Designing a Minibinder Against a Desemzia Post-transcriptional Regulator

A tryptophan, set in a helix among hydrophobic and charged neighbours, marked the site studied on this post-transcriptional regulator from Desemzia. All structures and binding effects described here were model predictions, and experiments might show something different.

Target sequence: MIMMDTESQFSQYEPWLKLKAKELDYLGYPEIKVEDLWNYLVKFCWKRKQPEHYHACVQQIMAIQPNHYLDFASLEAQVKVSSLEEMDLNAFF

Starting binder, 66 residues: MSEKEEEIRRELRENARHLLRLVRENRDDPGFLEDVSYDVRFLRSLARRYGEEEAERILDEIEALL

In silico complex, binder last:
């Protein structure tokens, strides 16, 4: 399930991802790039199931809310850092 | 902000061209054409919002093929 299928799909949706990224830049989120949106979709939104229909996928792309993306990115970064620091020894029943 | 709006207008034109290619390539697939018709309408409303007349003209061409 690797980059070949994802790369082929990327080109199909890339014009929509570019449009979305420019919209977010206009709204004050210039740090959210096309690659970030694609990774967010693949790793989180479509992790279990990607919609089968072209429009449904476009709809999800254009509906991305920047705060939801940023929450995902923040949690992903925290997991990397906190996995060594989080020694919660009090998970008792 | 007119620079960022012009970037959006450019992407609207590119998206309209992308949709035209998709429709032309899939003219024998009525399910896909119906599916894409929703995206055509969505993109048209954006093109009108940003005053992007070239994109609107391309989207009119697509609707004539649908």
């Amino acid at each position: 399930m690797i980059m070949m299928d994802t790369e082929s799909q990327f080109s199909q949706y890339e014009p929509w991802l570019k449009l979305k990224a420019k919209e977010l830049d206009y709204l004050g989120y210039p740090e959210i790039k096309v690659e970030d949106l694609w990774n967010y979709l693949v790793k989180f939104c479509w992790k279990r199931k990607q919609p089968e229909h072209y429009h449904a996928c476009v709809q999800q792309i254009m509906a991305i809310q920047p705060n939801h993306y940023l929450d995902f990115a923040s949690l992903e970064a925290q997991v990397k850092v906190s996995s060594l620091e989080e020694m919660d020894l009090n998970a008792f029943f | 902000m007119s620079e960022k709006e012009e970037e959006i207008r450019r992407e609207l034109r590119e998206n309209a061209r992308h949709l035209l290619r998709l429709v032309r390539e899939n003219r024998d697939d009525p399910g896909f054409l119906e599916d894409v018709s929703y995206d055509v309408r969505f993109l048209r409303s954006l093109a009108r919002r940003y005053g992007e007349e070239e994109a609107e003209r391309i989207l009119d061409e697509i609707e004539a093929l649908l």

The binder's first helix ran along the target from Q12 to Y26, its second met target Y54, H55, V58 and M62, and both touched the target tryptophan, W16. Each candidate was made from, and compared with, the template, meaning the best design so far. Residues belong to the binder unless marked as the target's.

1. Changing I to M at position 8 and E to M at position 11 greatly reduced predicted binding. I8 had rested against target K22 and Y26, and E11 against target K18 and L19. The candidate could not be placed reliably, so the methionines' contacts were unknown.

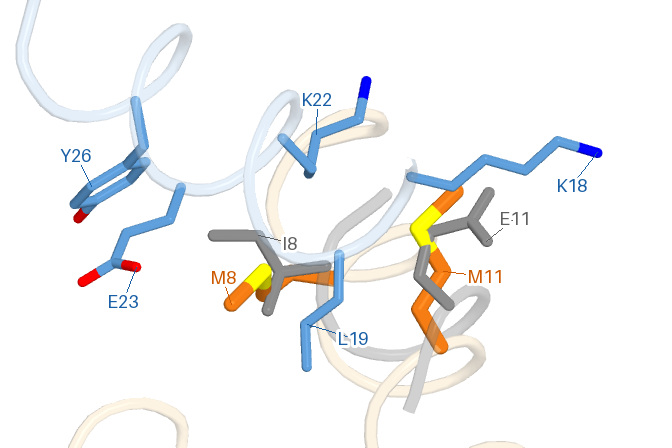
I to M at position 8 and E to M at position 11 (old side chains gray, new orange), with target L19, K22 and Y26 (blue). Here and below, any dashes link polar atoms that lie close in one sampled model; the text goes by what most predictions agree on, which may be fewer bonds.

2. I to E at position 8, E to Q at position 11 and Y to L at position 38 sharply reduced predicted binding. No dependable pose emerged. Charge at the hydrophobic position 8 contact was a plausible cause, although Y38, which had touched target H55, and E11 also changed.

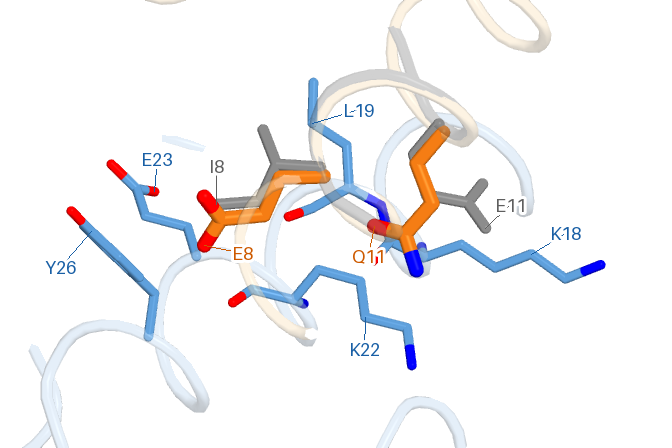
I to E at position 8 and E to Q at position 11, overlaid on the template's pose near target L19 and Y26.

3. With E to W at position 7 and I to E at position 8, predicted binding was greatly reduced. These mutations removed E7's salt bridge to target K22 and the neighbouring hydrophobic isoleucine, and the pose became uncertain.

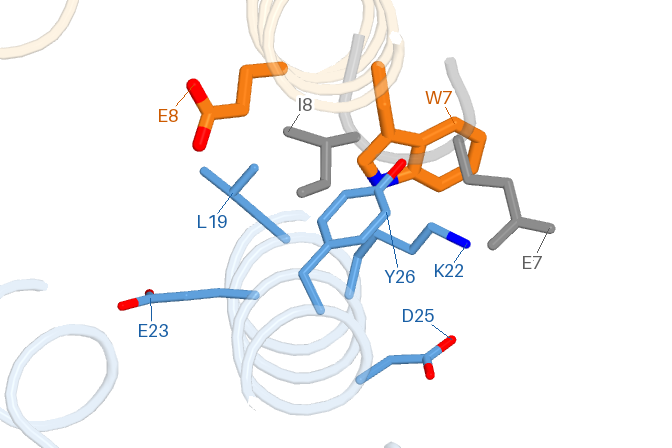
E to W at position 7 and I to E at position 8, beside target K22 and Y26.

4. K to M at position 4, L to Y at position 12 and L to F at position 22 strongly reduced predicted binding. M4 still touched target D25 but could not form lysine's salt bridge. Y12 stayed on target L19 and F22 on target Y54, which F32 no longer reached. Lost charge pairing or added bulk may have been responsible.

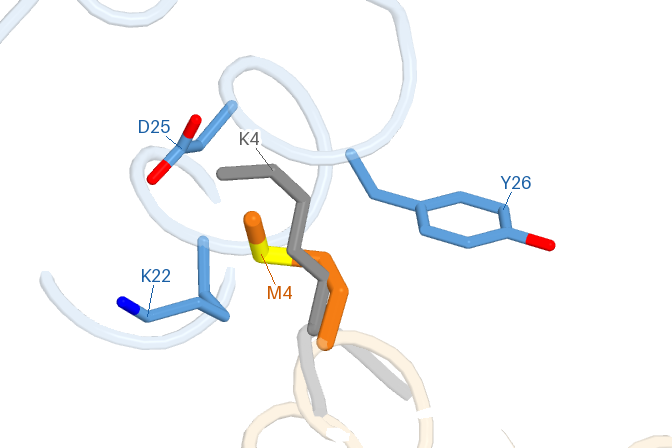
K to M at position 4, near target D25 and Y26.

5. E to A at position 7 and Y to R at position 50 improved predicted binding, making this candidate the template. A7 kept contact with target K22, giving up the salt bridge but also removing a negative charge near target D25. Y50 had grazed target Y26, whereas R50 made no lasting contact. Relief of repulsion may have helped, but the mutations were not separated.

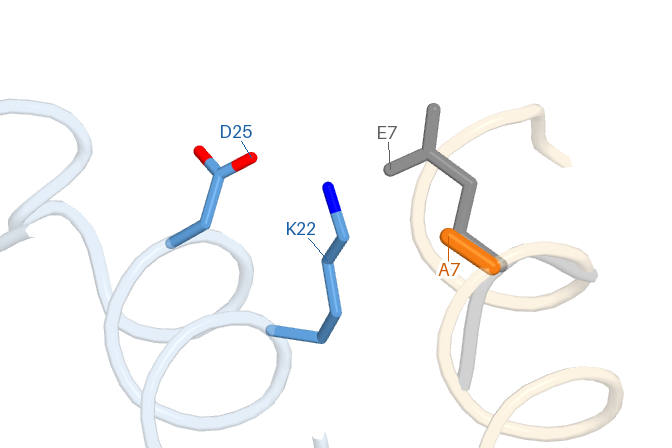
E to A at position 7, near target K22 and D25.

6. After A to Y at position 7 and Y to S at position 38, predicted binding was greatly reduced. Y7 still met target K22, and S38 target H55. Although H18 lost its hydrogen bond to target Y54, the contacts did not explain so large a drop.

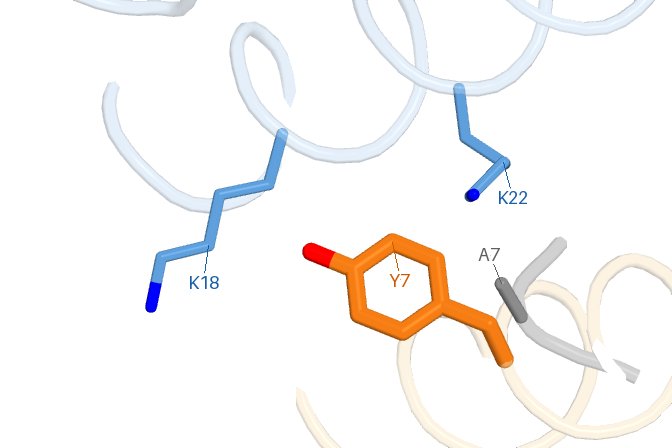
A to Y at position 7, beside target K18 and K22.

7. L to F at position 19 and F to L at position 42 reduced predicted binding. Both positions remained against target W16, but N15 and H18 lost hydrogen bonds to the target backbone at P15 and Q12. Redistributing bulk around the tryptophan perhaps shifted the first helix.

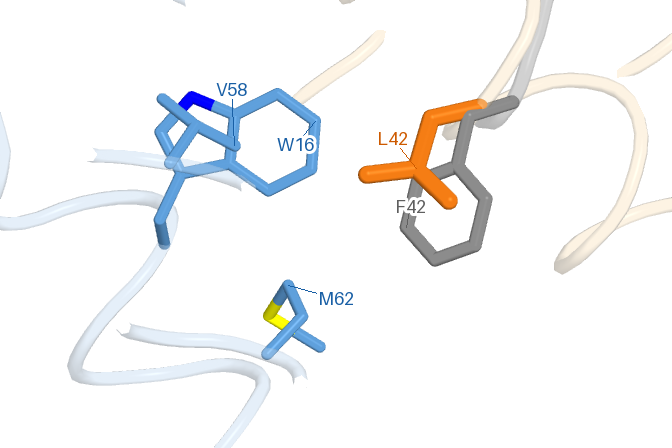
F to L at position 42, with target W16, V58 and M62.

8. Combining K to R at position 4, A to E at position 7 and D to N at position 39 reduced predicted binding. R4 preserved the salt bridge to target D25, while E7 restored both attraction to target K22 and repulsion from target D25. N39 packed like aspartate but lacked its hydrogen bond to target H55. No single cause was isolated.

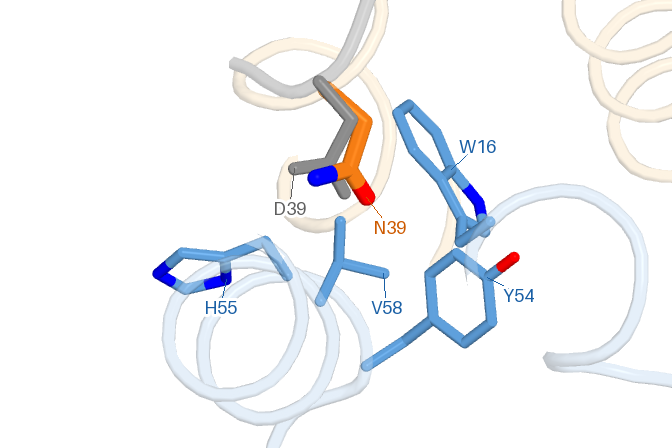
D to N at position 39, among target W16, Y54 and H55.

9. E to N at position 11, D to E at position 39 and L to K at position 46 greatly reduced predicted binding. None of the new residues held a stable contact. D39 had fitted among target W16, Y54, H55 and V58, a space possibly too tight for the longer glutamate.

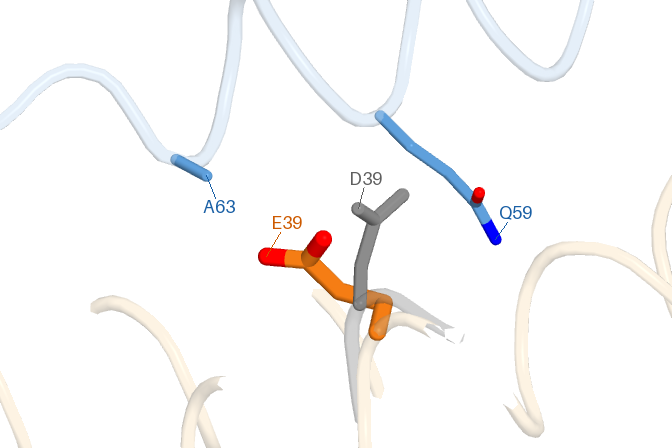
D to E at position 39, with the template overlaid on the new pose near target Q59 and A63.

10. With E to D at position 11 and L to Y at position 19, predicted binding was sharply reduced. The binder had no reliable placement. Aspartate may have been too short to lie along target K18 and L19, or tyrosine too large to replace leucine against target W16.

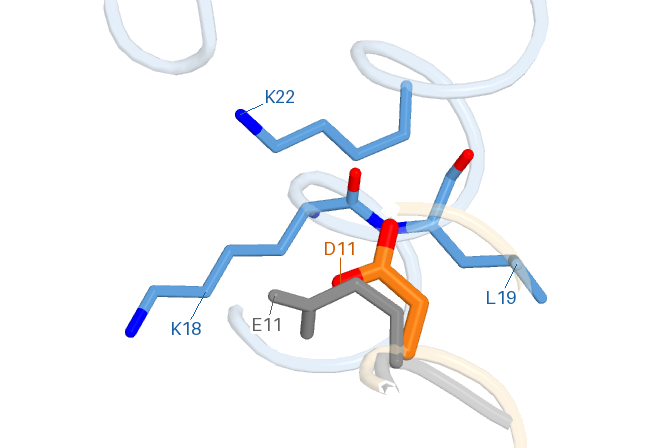
E to D at position 11, overlaid on the template's pose near target K18 and L19.

11. L to V at position 12, D to G at position 39 and F to Y at position 42 strongly reduced predicted binding. V12 hardly reached target L19, and G39 only brushed target W16. Y42 left that tryptophan and hydrogen bonded to target E23, which apparently could not offset the lost packing.

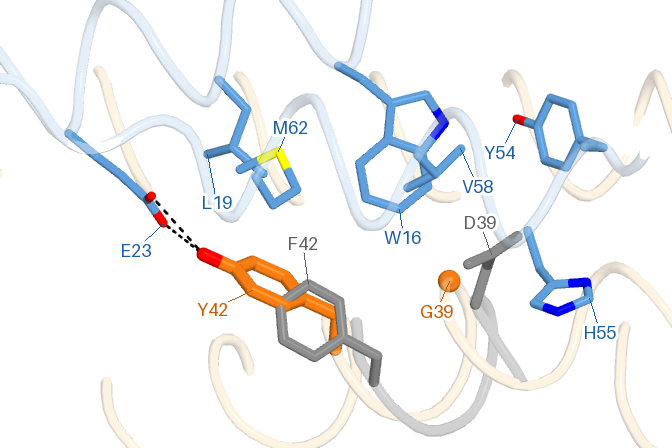
D to G at position 39 and F to Y at position 42, with target W16, E23 and H55.

12. Mutating N to F at position 15 and D to Q at position 35 reduced predicted binding. F15 still touched target P15 and W16 but lost asparagine's hydrogen bond. Q35 lacked aspartate's bonds to the target backbone at Y54 and H55. A short carboxylate suits the exposed amides at the start of a helix, so this loss may have mattered.

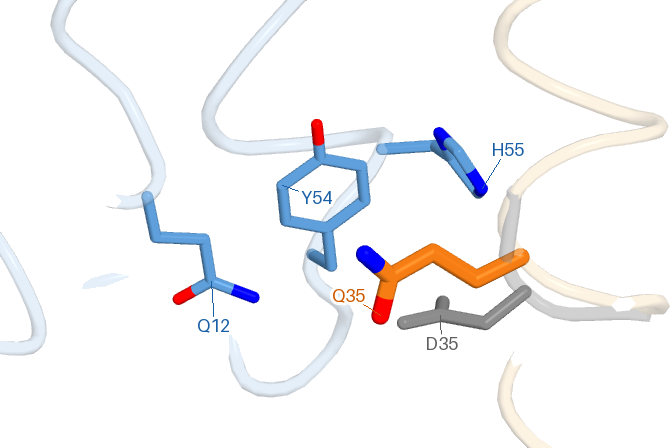
D to Q at position 35, with the template overlaid on the new pose near target Y54 and H55.

13. I to K at position 8 and H to S at position 18 greatly reduced predicted binding, leaving no trustworthy pose. Position 8 again received a charge, and serine was probably too small to cover target Q12 and P15 as histidine had.

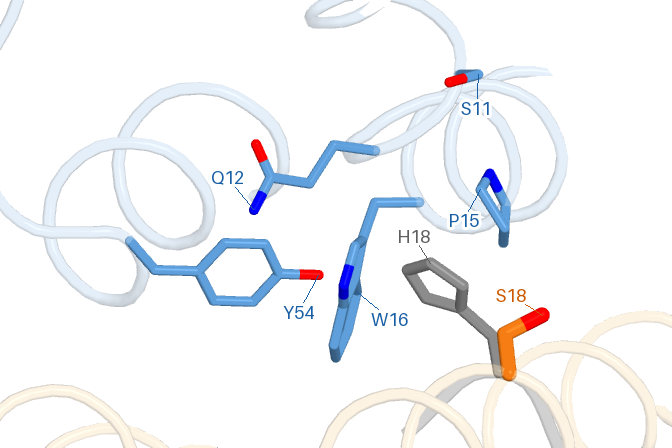
H to S at position 18, overlaid on the template's pose near target Q12 and P15.

14. With N to V at position 15, D to S at position 39 and L to K at position 46, predicted binding was improved, and the candidate became the template. V15 gave up a hydrogen bond but extended its hydrophobic contact from target P15 and W16 to target L19. The smaller S39 hydrogen bonded to target H55 through both side chain and backbone, and F42 now reached target H55 and V58. Whereas L46 had skimmed target L19, K46 formed a salt bridge with target E23. The same lysine had found no partner in candidate 9, suggesting that its role depended on the accompanying mutations.

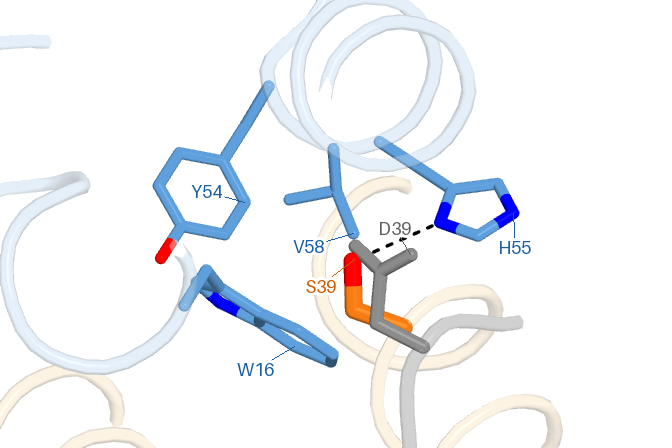
D to S at position 39, among target W16, Y54 and H55.

15. K to H at position 4, V to F at position 15 and N to S at position 26 sharply reduced predicted binding. The pose was unresolved. N26 lay in a loop without steady target contact, so likelier causes were losing lysine's attraction to target D25 or crowding target P15 and W16.

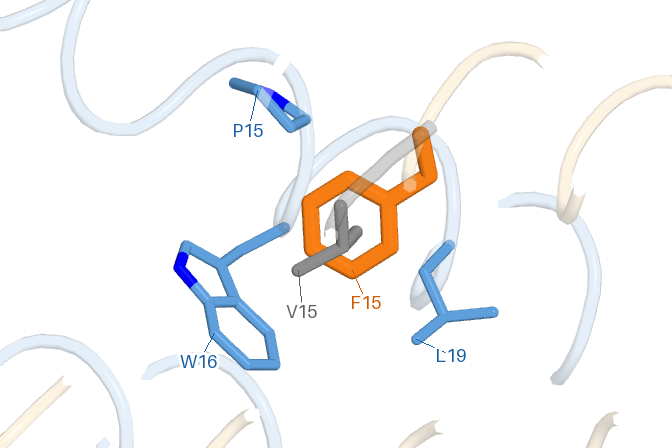
V to F at position 15, beside target P15, W16 and L19.

16. D to N at position 29, Y to P at position 38 and I to V at position 62 left predicted binding essentially unchanged, and the template was retained. Positions 29 and 62 made no lasting target contact. Proline often disrupts helices, yet P38 still touched target H55, suggesting that tyrosine's ring was dispensable.

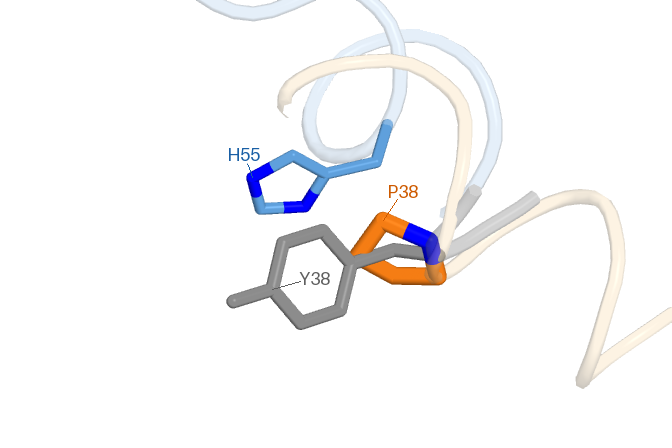
Y to P at position 38, beside target H55.

17. After D to Y at position 35 and L to F at position 43, predicted binding was greatly reduced. F43 reached beyond target W16 to target L19, V58 and M62, but Y35 lost the bonds to the target backbone at Y54 and H55. As in candidate 12, this pointed to a role for aspartate, although F43 may also have crowded the interface.

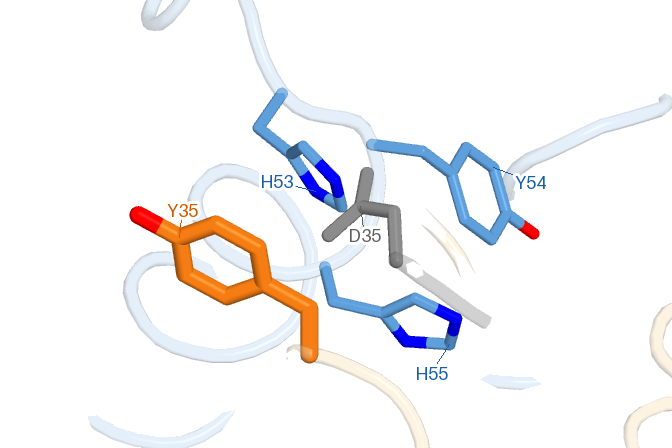
D to Y at position 35, near target H53, Y54 and H55.

18. With E to R at position 5 and L to M at position 43, predicted binding was about unchanged, so the template stayed. R5 leaned more fully on target Y26, and M43 kept leucine's contact with target W16. S39 lost its hydrogen bonds to target H55, suggesting that they were dispensable or compensated for.

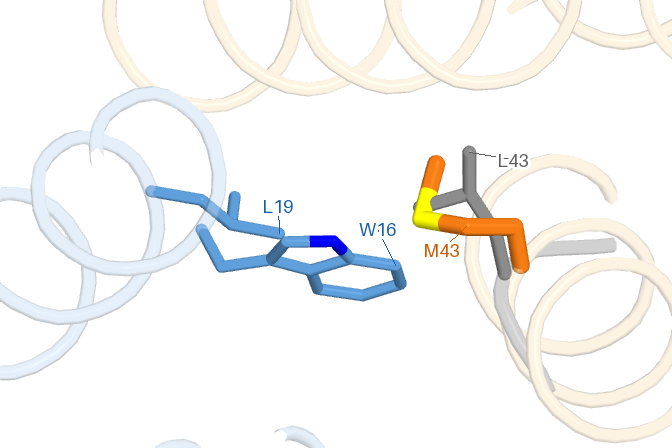
L to M at position 43, beside target W16 and L19.

Candidate 14 was the best overall, with predicted binding greatly improved over the start. It carried A7 and R50 from candidate 5, plus V15, S39 and K46.

Final sequence: MSEKEEAIRRELREVARHLLRLVRENRDDPGFLEDVSYSVRFLRSKARRRGEEEAERILDEIEALL

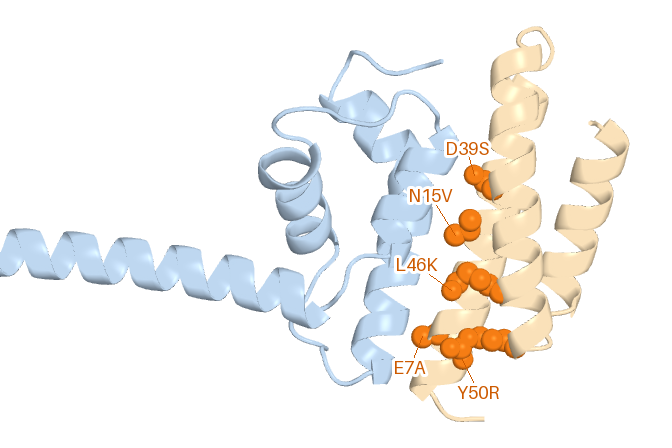
The final complex, with the target pale blue, the binder pale orange and side chains that differ from the start as orange spheres.

Because mutations always came in groups, preferences at single positions remained inferences. The predictions favored a hydrophobic cluster of V15, L19, F42 and L43 around target W16, extended by L12 and E11 on target L19 and by I8 against target K22 and Y26. They favored D35 bonding to the target backbone at Y54 and H55, a small polar serine at position 39, and H18 against target Q12 and P15. At the edges, positive K4 and K46 paired with target D25 and E23, while a small neutral A7 avoided repulsion. Positions 5 and 38 tolerated some change, and position 43 accepted methionine. The predictions disfavored candidates that replaced I8, E11 or D35, put glycine or glutamate at position 39, or introduced aromatic rings at positions 7, 12, 15, 19 or 43.